An aspartate on a strand near the C-terminus lay at the centre of the binding site on the hydrogenase nickel incorporation protein HypA/HybF from Bacillota, where both chains of a designed antibody Fv met it. All structures and binding changes described here were computational predictions, not experimental observations.

Target sequence: MHDTHLIEKIYQSIVTLCKQNSIVKINEINIEVDEGSHIDGPHLLSHLKDRDSEMFGDWTVINVERKPYAKLTAVIKSIDGDGCE

Starting design: VH: EVQLLESGGGLVQPGGSLRLSCAASGFTFSGHSMSWVRQAPGKGLEWVSSIDWNDGSTYYADSVKGRFTISRDNSKNTLYLQMNSLRAEDTAVYYCARAVRSIPGNYITIDVWGQGTTVTVSS VL: QAVLTQPASLSASPGASASLTCTLRSGISVGDYYIYWYQQKPGSPPQYLLRYLSDSVKQQGSGVPSRFSGSKDASANAGILLISGLQSEDEADYYCMISQNFRAVFGGGTKLTVL

Folding the sequences together gives this model.
């Protein structure tokens, strides 16, 4: 077992929030993860860019904080994003 | 270079009307929330109004609600503030401002400001 | 009741540090809000300095020197702007702000004098 399952859940959650709010380009994400997680900003960004290179790019900043959550828990705290191009 | 340039300020009598414009350049105007912020002479900053990009939803400070209308024309990259039933306390420098929206919670980071346009409401 | 309260003025010497406070009224908690900071010099529009939620969730404005930083004092229910290594050009008015639901509220501002 590795981080792929949690990363996919994070991606789907981001996509859902962005669709509900008409965000098509993401500038910054702030996320909290459980203290046992190995997820970091650069690694997560690499995976997200692989899934959607229009929404995520080299301009995207991902900040990760650890919190005393249950294992395999992530909470999206904020997304700064833009509308249509 | 992101630029915001306000116009339409001037002297007006109480009860009068005035329309402010803000020409935007250097960014994708249609993809950003926009705000108006004012500053009375010798006083602090007061948020006046915001407009969102996705459905054009508008928000107003209680002090201007019902009298002021924010609008935008994305084809002209222009933000507007229609000010009706003006009062002496509306006298201020009015700043056009770009905002970055954060979700959830719809926080606005006002990150770019215009130079301001002066509105004076006086008999 | 003012939502955000700032002292009207503060003085500090060149090279020292200044600690500007922004106190939230009772009924709302500083822990729940980004605290935004703006600098305004006479005759000029305000400039965005930074926002602070926590040490892990914060943002410096474009071109803003690292000697400007944010923090919070939970016991005082206050946001704090720290300016270290004060320079004469830091003499300005400083406003705090909070935001929610497309709305914003500014503090009354603090005039910082660098003597």
């Amino acid at each position: 077992m590795h981080d792929t399952h949690l990363i996919e859940k994070i991606y789907q959650s981001i996509v859902t929030l962005c669709k509900q709010n008409s965000i098509v380009k993401i500038n910054e994400i702030n996320i909290e993860v459980d203290e046992g997680s190995h997820i970091d900003g650069p690694h997560l960004l690499s995976h997200l860019k692989d899934r959607d290179s229009e929404m995520f790019g080299d301009w995207t900043v991902i900040n990760v904080e650890r919190k005393p959550y249950a294992k395999l828990t992530a909470v999206i705290k904020s997304i700064d994003g833009d509308g249509c191009e | 270079e992101v630029q915001l340039l306000e116009s339409g300020g001037g002297l007006v009598q109480p009860g009068g009307s005035l329309r402010l414009s803000c020409a935007a350049s250097g960014f994708t105007f249609s993809g950003h929330s926009m705000s108006w912020v004012r500053q009375a002479p010798g006083k602090g900053l007061e948020w006046v109004s915001s407009i969102d990009w996705n459905d054009g939803s508008t928000y107003y400070a209680d002090s201007v609600k019902g009298r002021f209308t924010i609008s935008r024309d994305n084809s002209k990259n222009t933000l507007y503030l229609q000010m009706n039933s003006l009062r002496a306390e509306d006298t201020a420098v009015y700043y056009c401002a770009r905002a970055v929206r954060s979700i959830p919670g719809n926080y606005i980071t006002i990150d770019v400001w215009g130079q301001g346009t002066t509105v004076t409401v006086s008999s | 009741q003012a939502v955000l309260t700032q002292p009207a003025s503060l003085s500090a010497s060149p090279g020292a540090s200044a600690s500007l406070t922004c106190t939230l009224r009772s009924g709302i908690s500083v822990g729940d809000y980004y605290i935004y900071w703006y600098q305004q010099k006479p005759g000029s529009p305000p400039q965005y300095l930074l926002r602070y939620l926590s040490d892990s969730v914060k943002q410096q404005g474009s071109g803003v020197p690292s000697r400007f930083s944010g923090s919070k004092d939970a016991s005082a229910n206050a946001g704090i702007l720290l300016i270290s290594g004060l320079q004469s050009e830091d003499e300005a008015d400083y406003y705090c702000m909070i935001s929610q639901n497309f709305r914003a509220v500014f503090g009354g501002g603090t005039k910082l004098t660098v003597l």

The prefixes H: and L: mark the binder's heavy and light chains, and unprefixed residues belong to the target. Numbering is sequential along each chain and follows no antibody scheme.

In the starting model, that aspartate, Asp80, met H:Val100 and H:Ser102 of CDR-H3 and formed a salt bridge with framework residue L:Arg51. Backbone hydrogen bonds joined H:Ile103 to Ile79, H:Arg101 to Gly81 and H:Gly31 to Gly83. CDR-H2 lay against the loop at Ser22 and Ile23, while CDR-L2 reached the strand residues Asn30 and Glu65. Each candidate was made from the running best and compared with it.

The first candidate, H:p.Gly31Thr in CDR-H1, was a poorer predicted binder and was set aside. The glycine had bonded backbone to backbone with Gly83. The variant could not be placed reliably on the target, so its contacts were unknown, but a branched side chain may have been awkward where two backbones met.

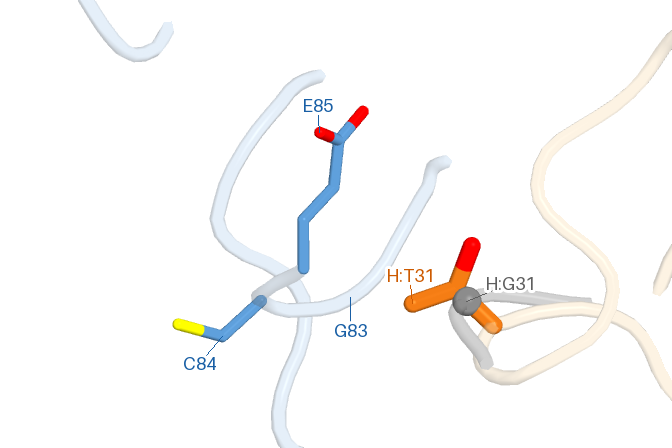
H:p.Gly31Thr beside Gly83, Cys84 and Glu85, with the old residue in gray, the new one in orange and target residues in blue. In every panel, a dashed line is a polar contact in that particular model; the text follows the consensus of the predictions, so the two can differ.

H:p.Pro104Arg in CDR-H3 came out behind in the prediction. The proline had only grazed Ile76, Lys77 and Ser78, and the arginine variant had no dependable bound structure. Such light contacts did not explain the loss. Because proline restricts the backbone, it may have helped to shape the loop next to H:Ile103.

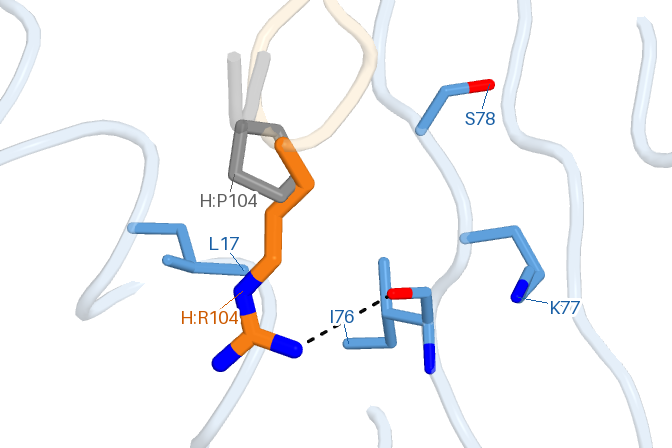
H:p.Pro104Arg with target residues Leu17, Ile76, Lys77 and Ser78.

With H:p.Arg101Trp, also in CDR-H3, predicted binding was much weaker. The arginine had linked two parts of the site through hydrogen bonds to the backbones of Asn21 and Gly81. The variant's placement was uncertain, but a rigid indole was plausibly a poor substitute for a long, flexible hydrogen-bond donor.

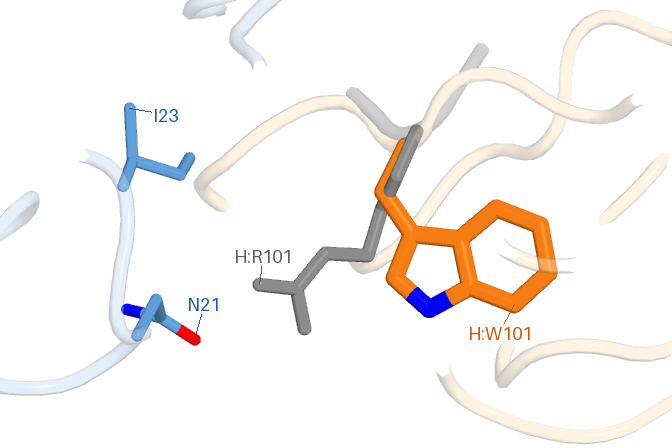
H:p.Arg101Trp, laid onto the earlier design's pose, near Asn21 and Ile23.

The predicted effect of L:p.Ser56Phe in CDR-L2 was positive. The serine had touched and hydrogen-bonded to Glu65 alone, whereas the phenyl ring lay across Asn30, Ile31, Asn63, Val64 and Glu65. Elsewhere, H:Ser30 gained a hydrogen bond to the Cys84 backbone, while the bonds from H:His32 to Asp82 and L:Tyr34 to Ser78 disappeared, as did packing between H:Trp53 and Ile23. Broader coverage of the strand surface apparently outweighed these losses, and this candidate became the running best.

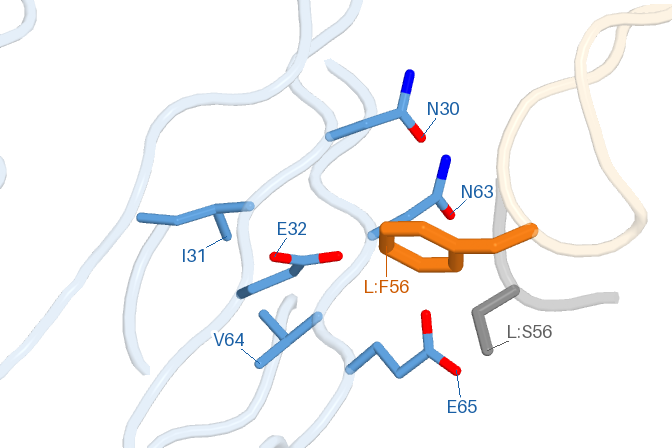
L:p.Ser56Phe with Asn30 to Glu32 and Asn63 to Glu65 of the target.

On this new background, H:p.Gly31Thr came out far behind in the prediction. The glycine had still held its backbone bond to Gly83, and the threonine variant again lacked a trustworthy placement. The light-chain replacement had evidently not made this position more tolerant.

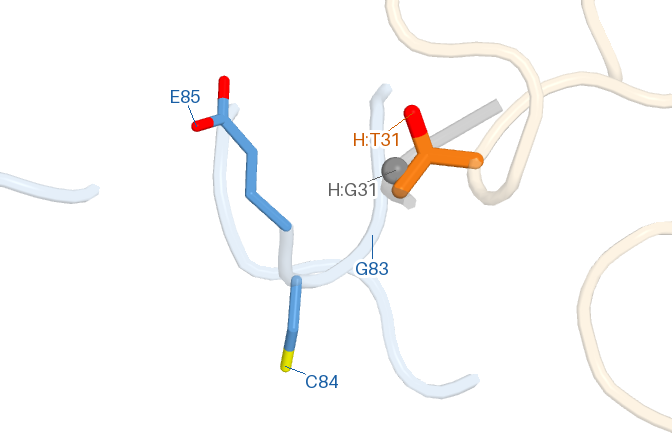
H:p.Gly31Thr near target residues Gly83, Cys84 and Glu85.

H:p.Trp53Leu in CDR-H2 made the design less likely to bind, by the model. The tryptophan had rested against Asp82 and Gly83 and hydrogen-bonded to the Ser22 backbone, whereas leucine merely brushed Asn21 and Ser22. The bond from H:Arg101 to Gly81 was lost, along with L:Phe56 contacts at Asn30 and Ile31, although L:Tyr34 regained Ser78 and L:Arg51 gained a salt bridge with Glu28. Leucine was probably too small to span the two target loops.

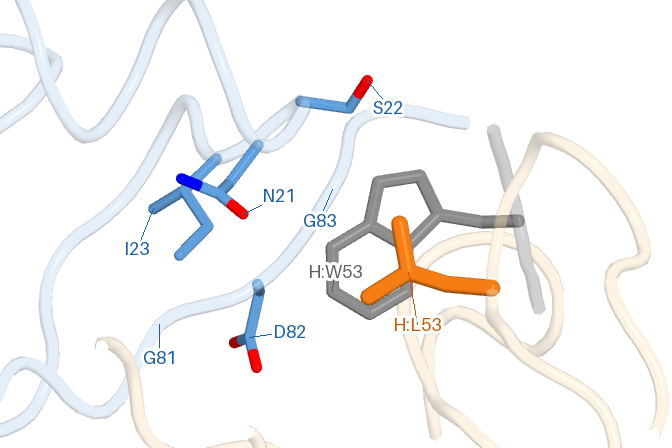
H:p.Trp53Leu with Asn21 to Ile23 and Gly81 to Gly83 of the target.

The candidate carrying H:p.Ser102Asp in CDR-H3 was a much poorer predicted binder. The serine had hydrogen-bonded to Asp80, and no reliable complex emerged for the variant. Aspartate removed the hydroxyl donor and would have brought a negative charge toward another carboxylate, either of which could have contributed.

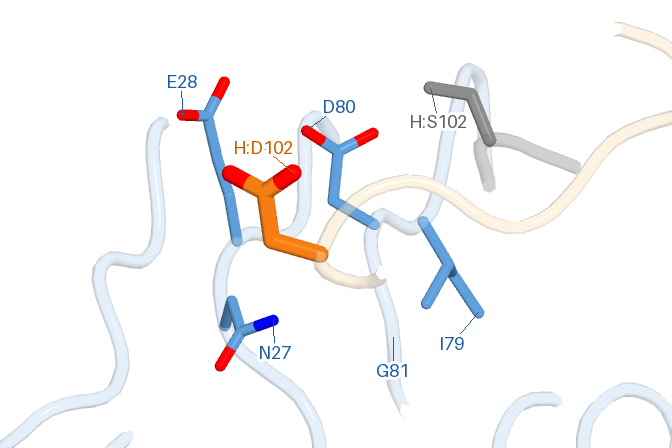
H:p.Ser102Asp, laid onto the earlier design's pose, with Asn27, Glu28 and Ile79 to Gly81.

H:p.Ser102Arg had a strongly negative predicted effect. Arginine could in principle have exchanged the serine's hydrogen bond for a salt bridge with Asp80, but the model found no convincing arrangement. Complementary charge was thus insufficient, perhaps because space was limited and L:Arg51 already paired with that aspartate.

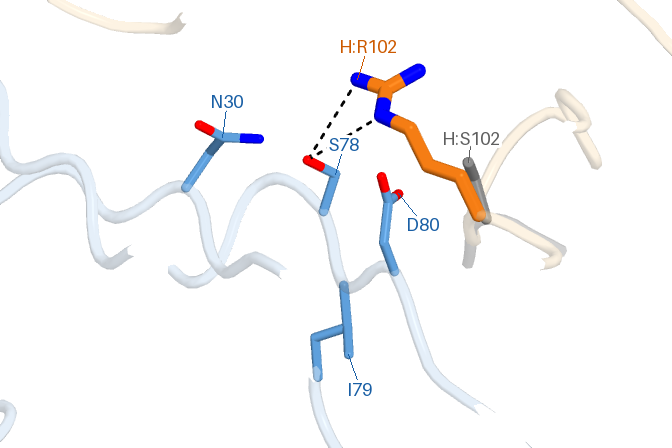
H:p.Ser102Arg with target residues Asn30, Ser78, Ile79 and Asp80.

Predicted binding was weaker with L:p.Phe56His. Where phenylalanine had covered the surface from Asn30 and Ile31 across to Glu65, histidine retained only Glu65, and a gained salt bridge between L:Arg51 and Glu28 did not compensate. The smaller, more polar ring seemed less suited to this patch, so L:Phe56 stayed.

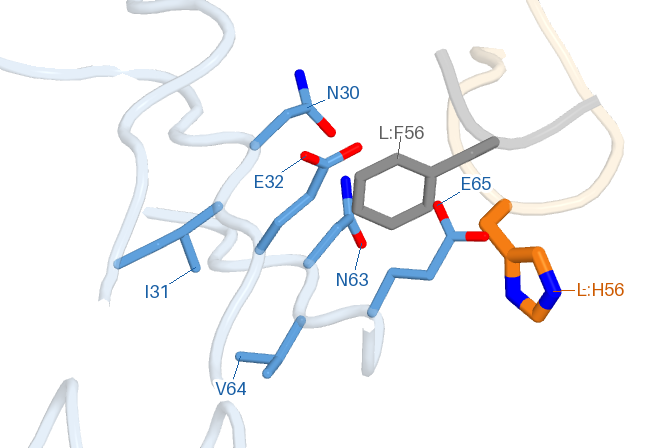
L:p.Phe56His beside the target segments Asn30 to Glu32 and Asn63 to Glu65.

By the model, H:p.Pro104Asn left the design far less likely to bind. The proline had made only glancing contact with Lys77 and Ser78, and the variant could not be positioned with confidence. That both a short neutral residue and a long charged one fared poorly supported a role for proline in loop conformation.

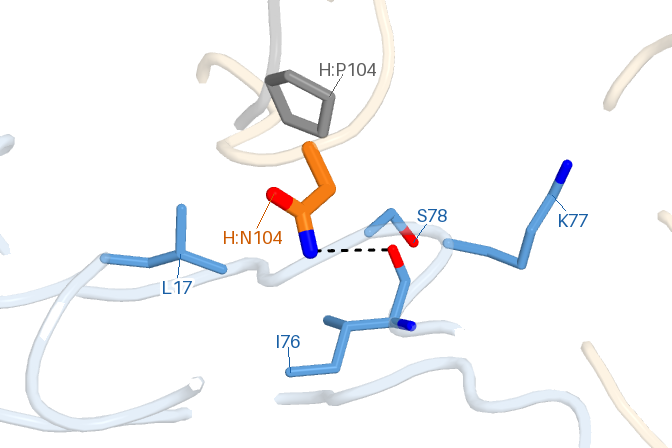
H:p.Pro104Asn near Leu17, Ile76, Lys77 and Ser78 of the target.

H:p.Ser102Phe came out far behind the running best in the prediction. A bulky ring with no hydrogen-bond donor replaced the serine that had engaged Asp80, and the resulting binding geometry was uncertain. Taken with the aspartate and arginine results, this suggested a need for a small, neutral, polar side chain.

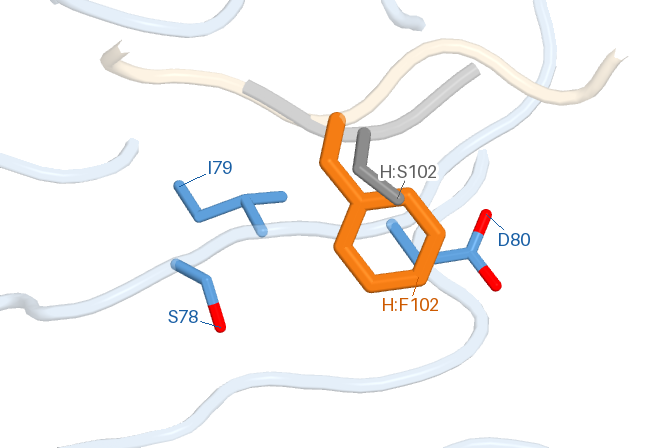
H:p.Ser102Phe alongside target residues Ser78, Ile79 and Asp80.

The predicted effect of H:p.Ser30Tyr in CDR-H1 was roughly neutral. The serine's hydrogen bond to the Cys84 backbone gave way to tyrosine packing against the same residue, and H:Thr28 also came into contact with Cys84. The exchange appeared to be about even, and the replacement was not carried forward.

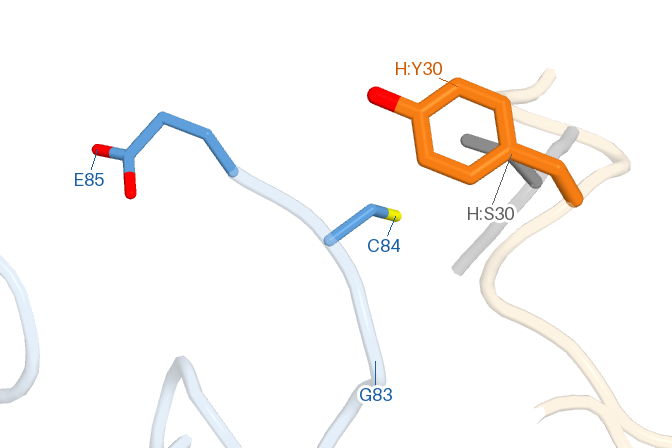
H:p.Ser30Tyr with Gly83, Cys84 and Glu85 of the target.

H:p.His32Lys, in the same loop, gave a better predicted binder. In the running best the histidine scarcely reached Asp82, whereas lysine lay against it and formed a salt bridge. Framework residue L:Gln59 also gained a hydrogen bond to Glu28. A longer side chain with a dependable positive charge probably suited the aspartate better than a mostly neutral imidazole. H:Lys32 joined L:Phe56 in the running best.

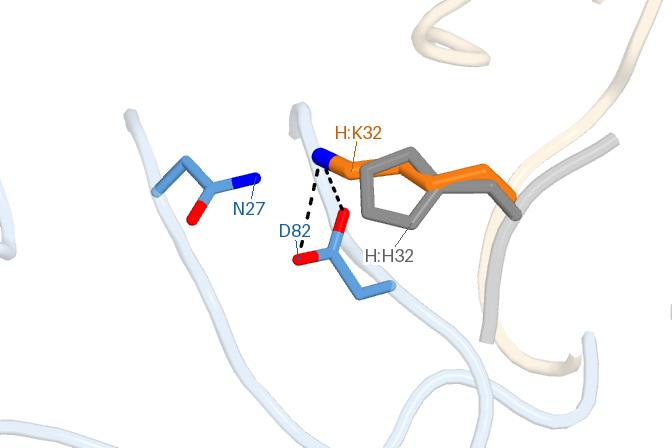
H:p.His32Lys with target residues Asn27 and Asp82.

Predicted binding was essentially unchanged by L:p.Ser54Thr in CDR-L2. The serine had by then only a marginal contact with Glu65, and threonine made no consistent contact with the target. The position seemed to contribute little, and the serine was retained.

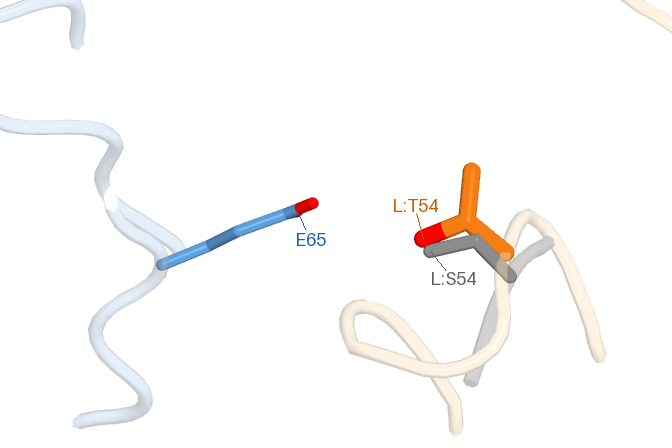
L:p.Ser54Thr shown with target residue Glu65.

When H:p.Gly31Thr was applied to the design containing H:Lys32, predicted binding was much weaker. This time the complex could be interpreted: threonine kept the backbone bond to Gly83 and added packing against Gly83 and Glu85. However, the hydrogen bonds from H:Ser30 to Cys84 and L:Gln59 to Glu28 were lost, as was the contact of H:Asn54 with Ser22. Making room for the side chain may have displaced other parts of the interface.

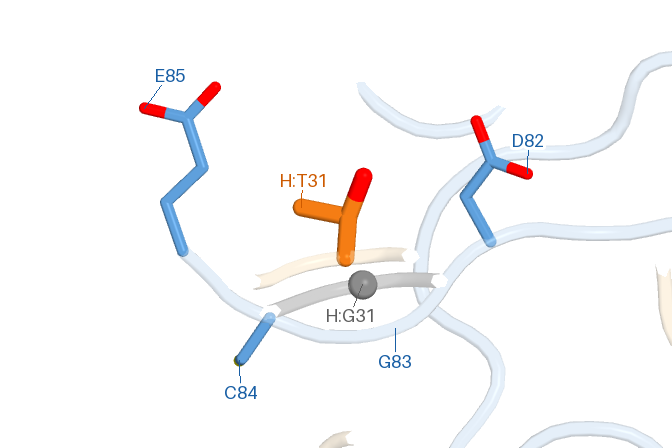
H:p.Gly31Thr with the target segment Asp82 to Glu85.

H:p.Trp53Phe came out ahead in the prediction. Phenylalanine gave up the tryptophan's hydrogen bond to the Ser22 backbone but packed against that residue, while keeping the contacts with Ile23, Asp82 and Gly83 that tryptophan made in this background. H:Arg101 gained a hydrogen bond to Asn21, and H:Asn54 lost its hold on Ser22. Together with the leucine result, this implied that an aromatic face between the loops mattered more than the indole's hydrogen bond. The candidate became the running best.

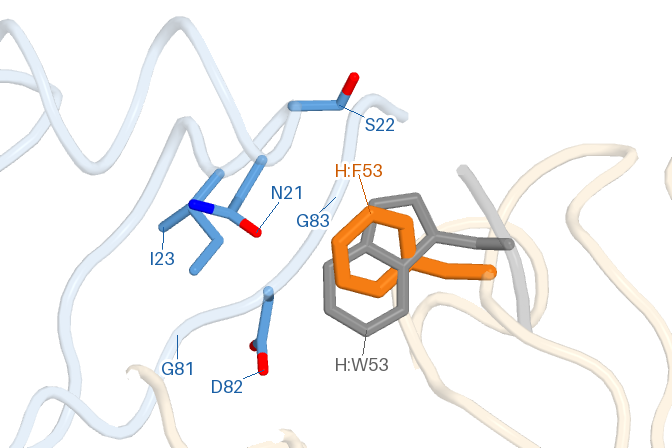
H:p.Trp53Phe with the target segments Asn21 to Ile23 and Gly81 to Gly83.

H:p.Ser102Glu produced a far poorer predicted binder. In place of the serine's hydrogen bond, glutamate pressed against Ser78 and Asp80, with its negative charge close to that of Asp80. H:Phe53 lost contact with Ile23, and L:Tyr34 lost its bond to Ser78. Repulsion probably added to a problem shared by all the replacements tried here, the loss of a compact hydroxyl side chain.

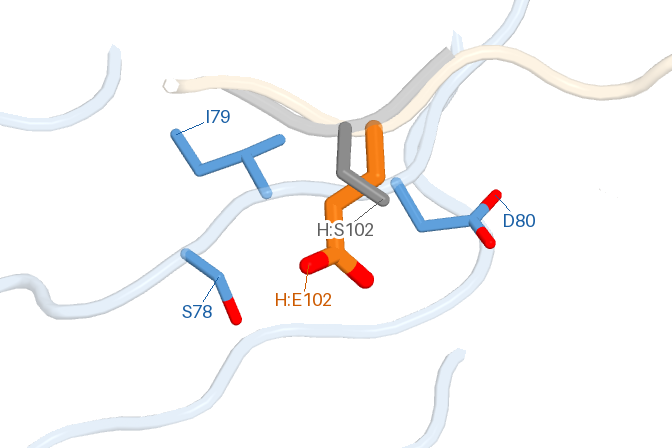
H:p.Ser102Glu near Ser78, Ile79 and Asp80 of the target.

The best design overall was H:p.His32Lys + H:p.Trp53Phe + L:p.Ser56Phe. Its predicted binding was much stronger than that of the starting design, and its interface was modelled with confidence.

Final design: VH: EVQLLESGGGLVQPGGSLRLSCAASGFTFSGKSMSWVRQAPGKGLEWVSSIDFNDGSTYYADSVKGRFTISRDNSKNTLYLQMNSLRAEDTAVYYCARAVRSIPGNYITIDVWGQGTTVTVSS VL: QAVLTQPASLSASPGASASLTCTLRSGISVGDYYIYWYQQKPGSPPQYLLRYLSDFVKQQGSGVPSRFSGSKDASANAGILLISGLQSEDEADYYCMISQNFRAVFGGGTKLTVL

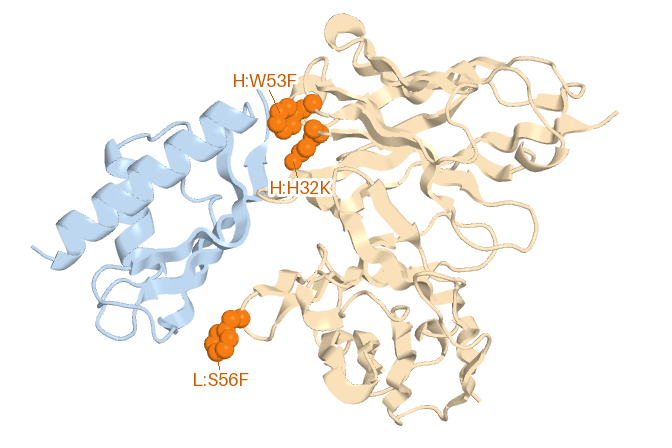
The final complex, with the target in pale blue, the binder in pale orange and the side chains that differ from the start as orange spheres.

Overall, the predictions favored a binder that followed the target's backbone from Ile79 to Cys84, with hydrogen bonds from H:Ile103, H:Arg101, H:Gly31 and H:Ser30. H:Ile103 also supplied a hydrophobic side chain against Leu17, Ile23 and Ile79, and H:Arg101 a flexible donor for Asn21. The acidic residues were best met by positive charges or hydrogen-bond donors: H:Lys32 at Asp82, L:Arg51 at Glu28 and Asp80, L:Gln59 at Glu28, and the small H:Ser102 at Asp80. Phenyl rings were preferred at H:Phe53, between the Ser22 and Gly83 loops, and at L:Phe56, although the latter packed only against Glu65 in the final model.

The predictions disfavored larger side chains in place of H:Ser102, whether acidic, basic or aromatic. They also went against threonine for H:Gly31, tryptophan for H:Arg101, arginine or asparagine for H:Pro104, leucine at the H:Phe53 position and histidine for L:Phe56. Tyrosine for H:Ser30 and threonine for L:Ser54 were tolerated but brought no predicted gain.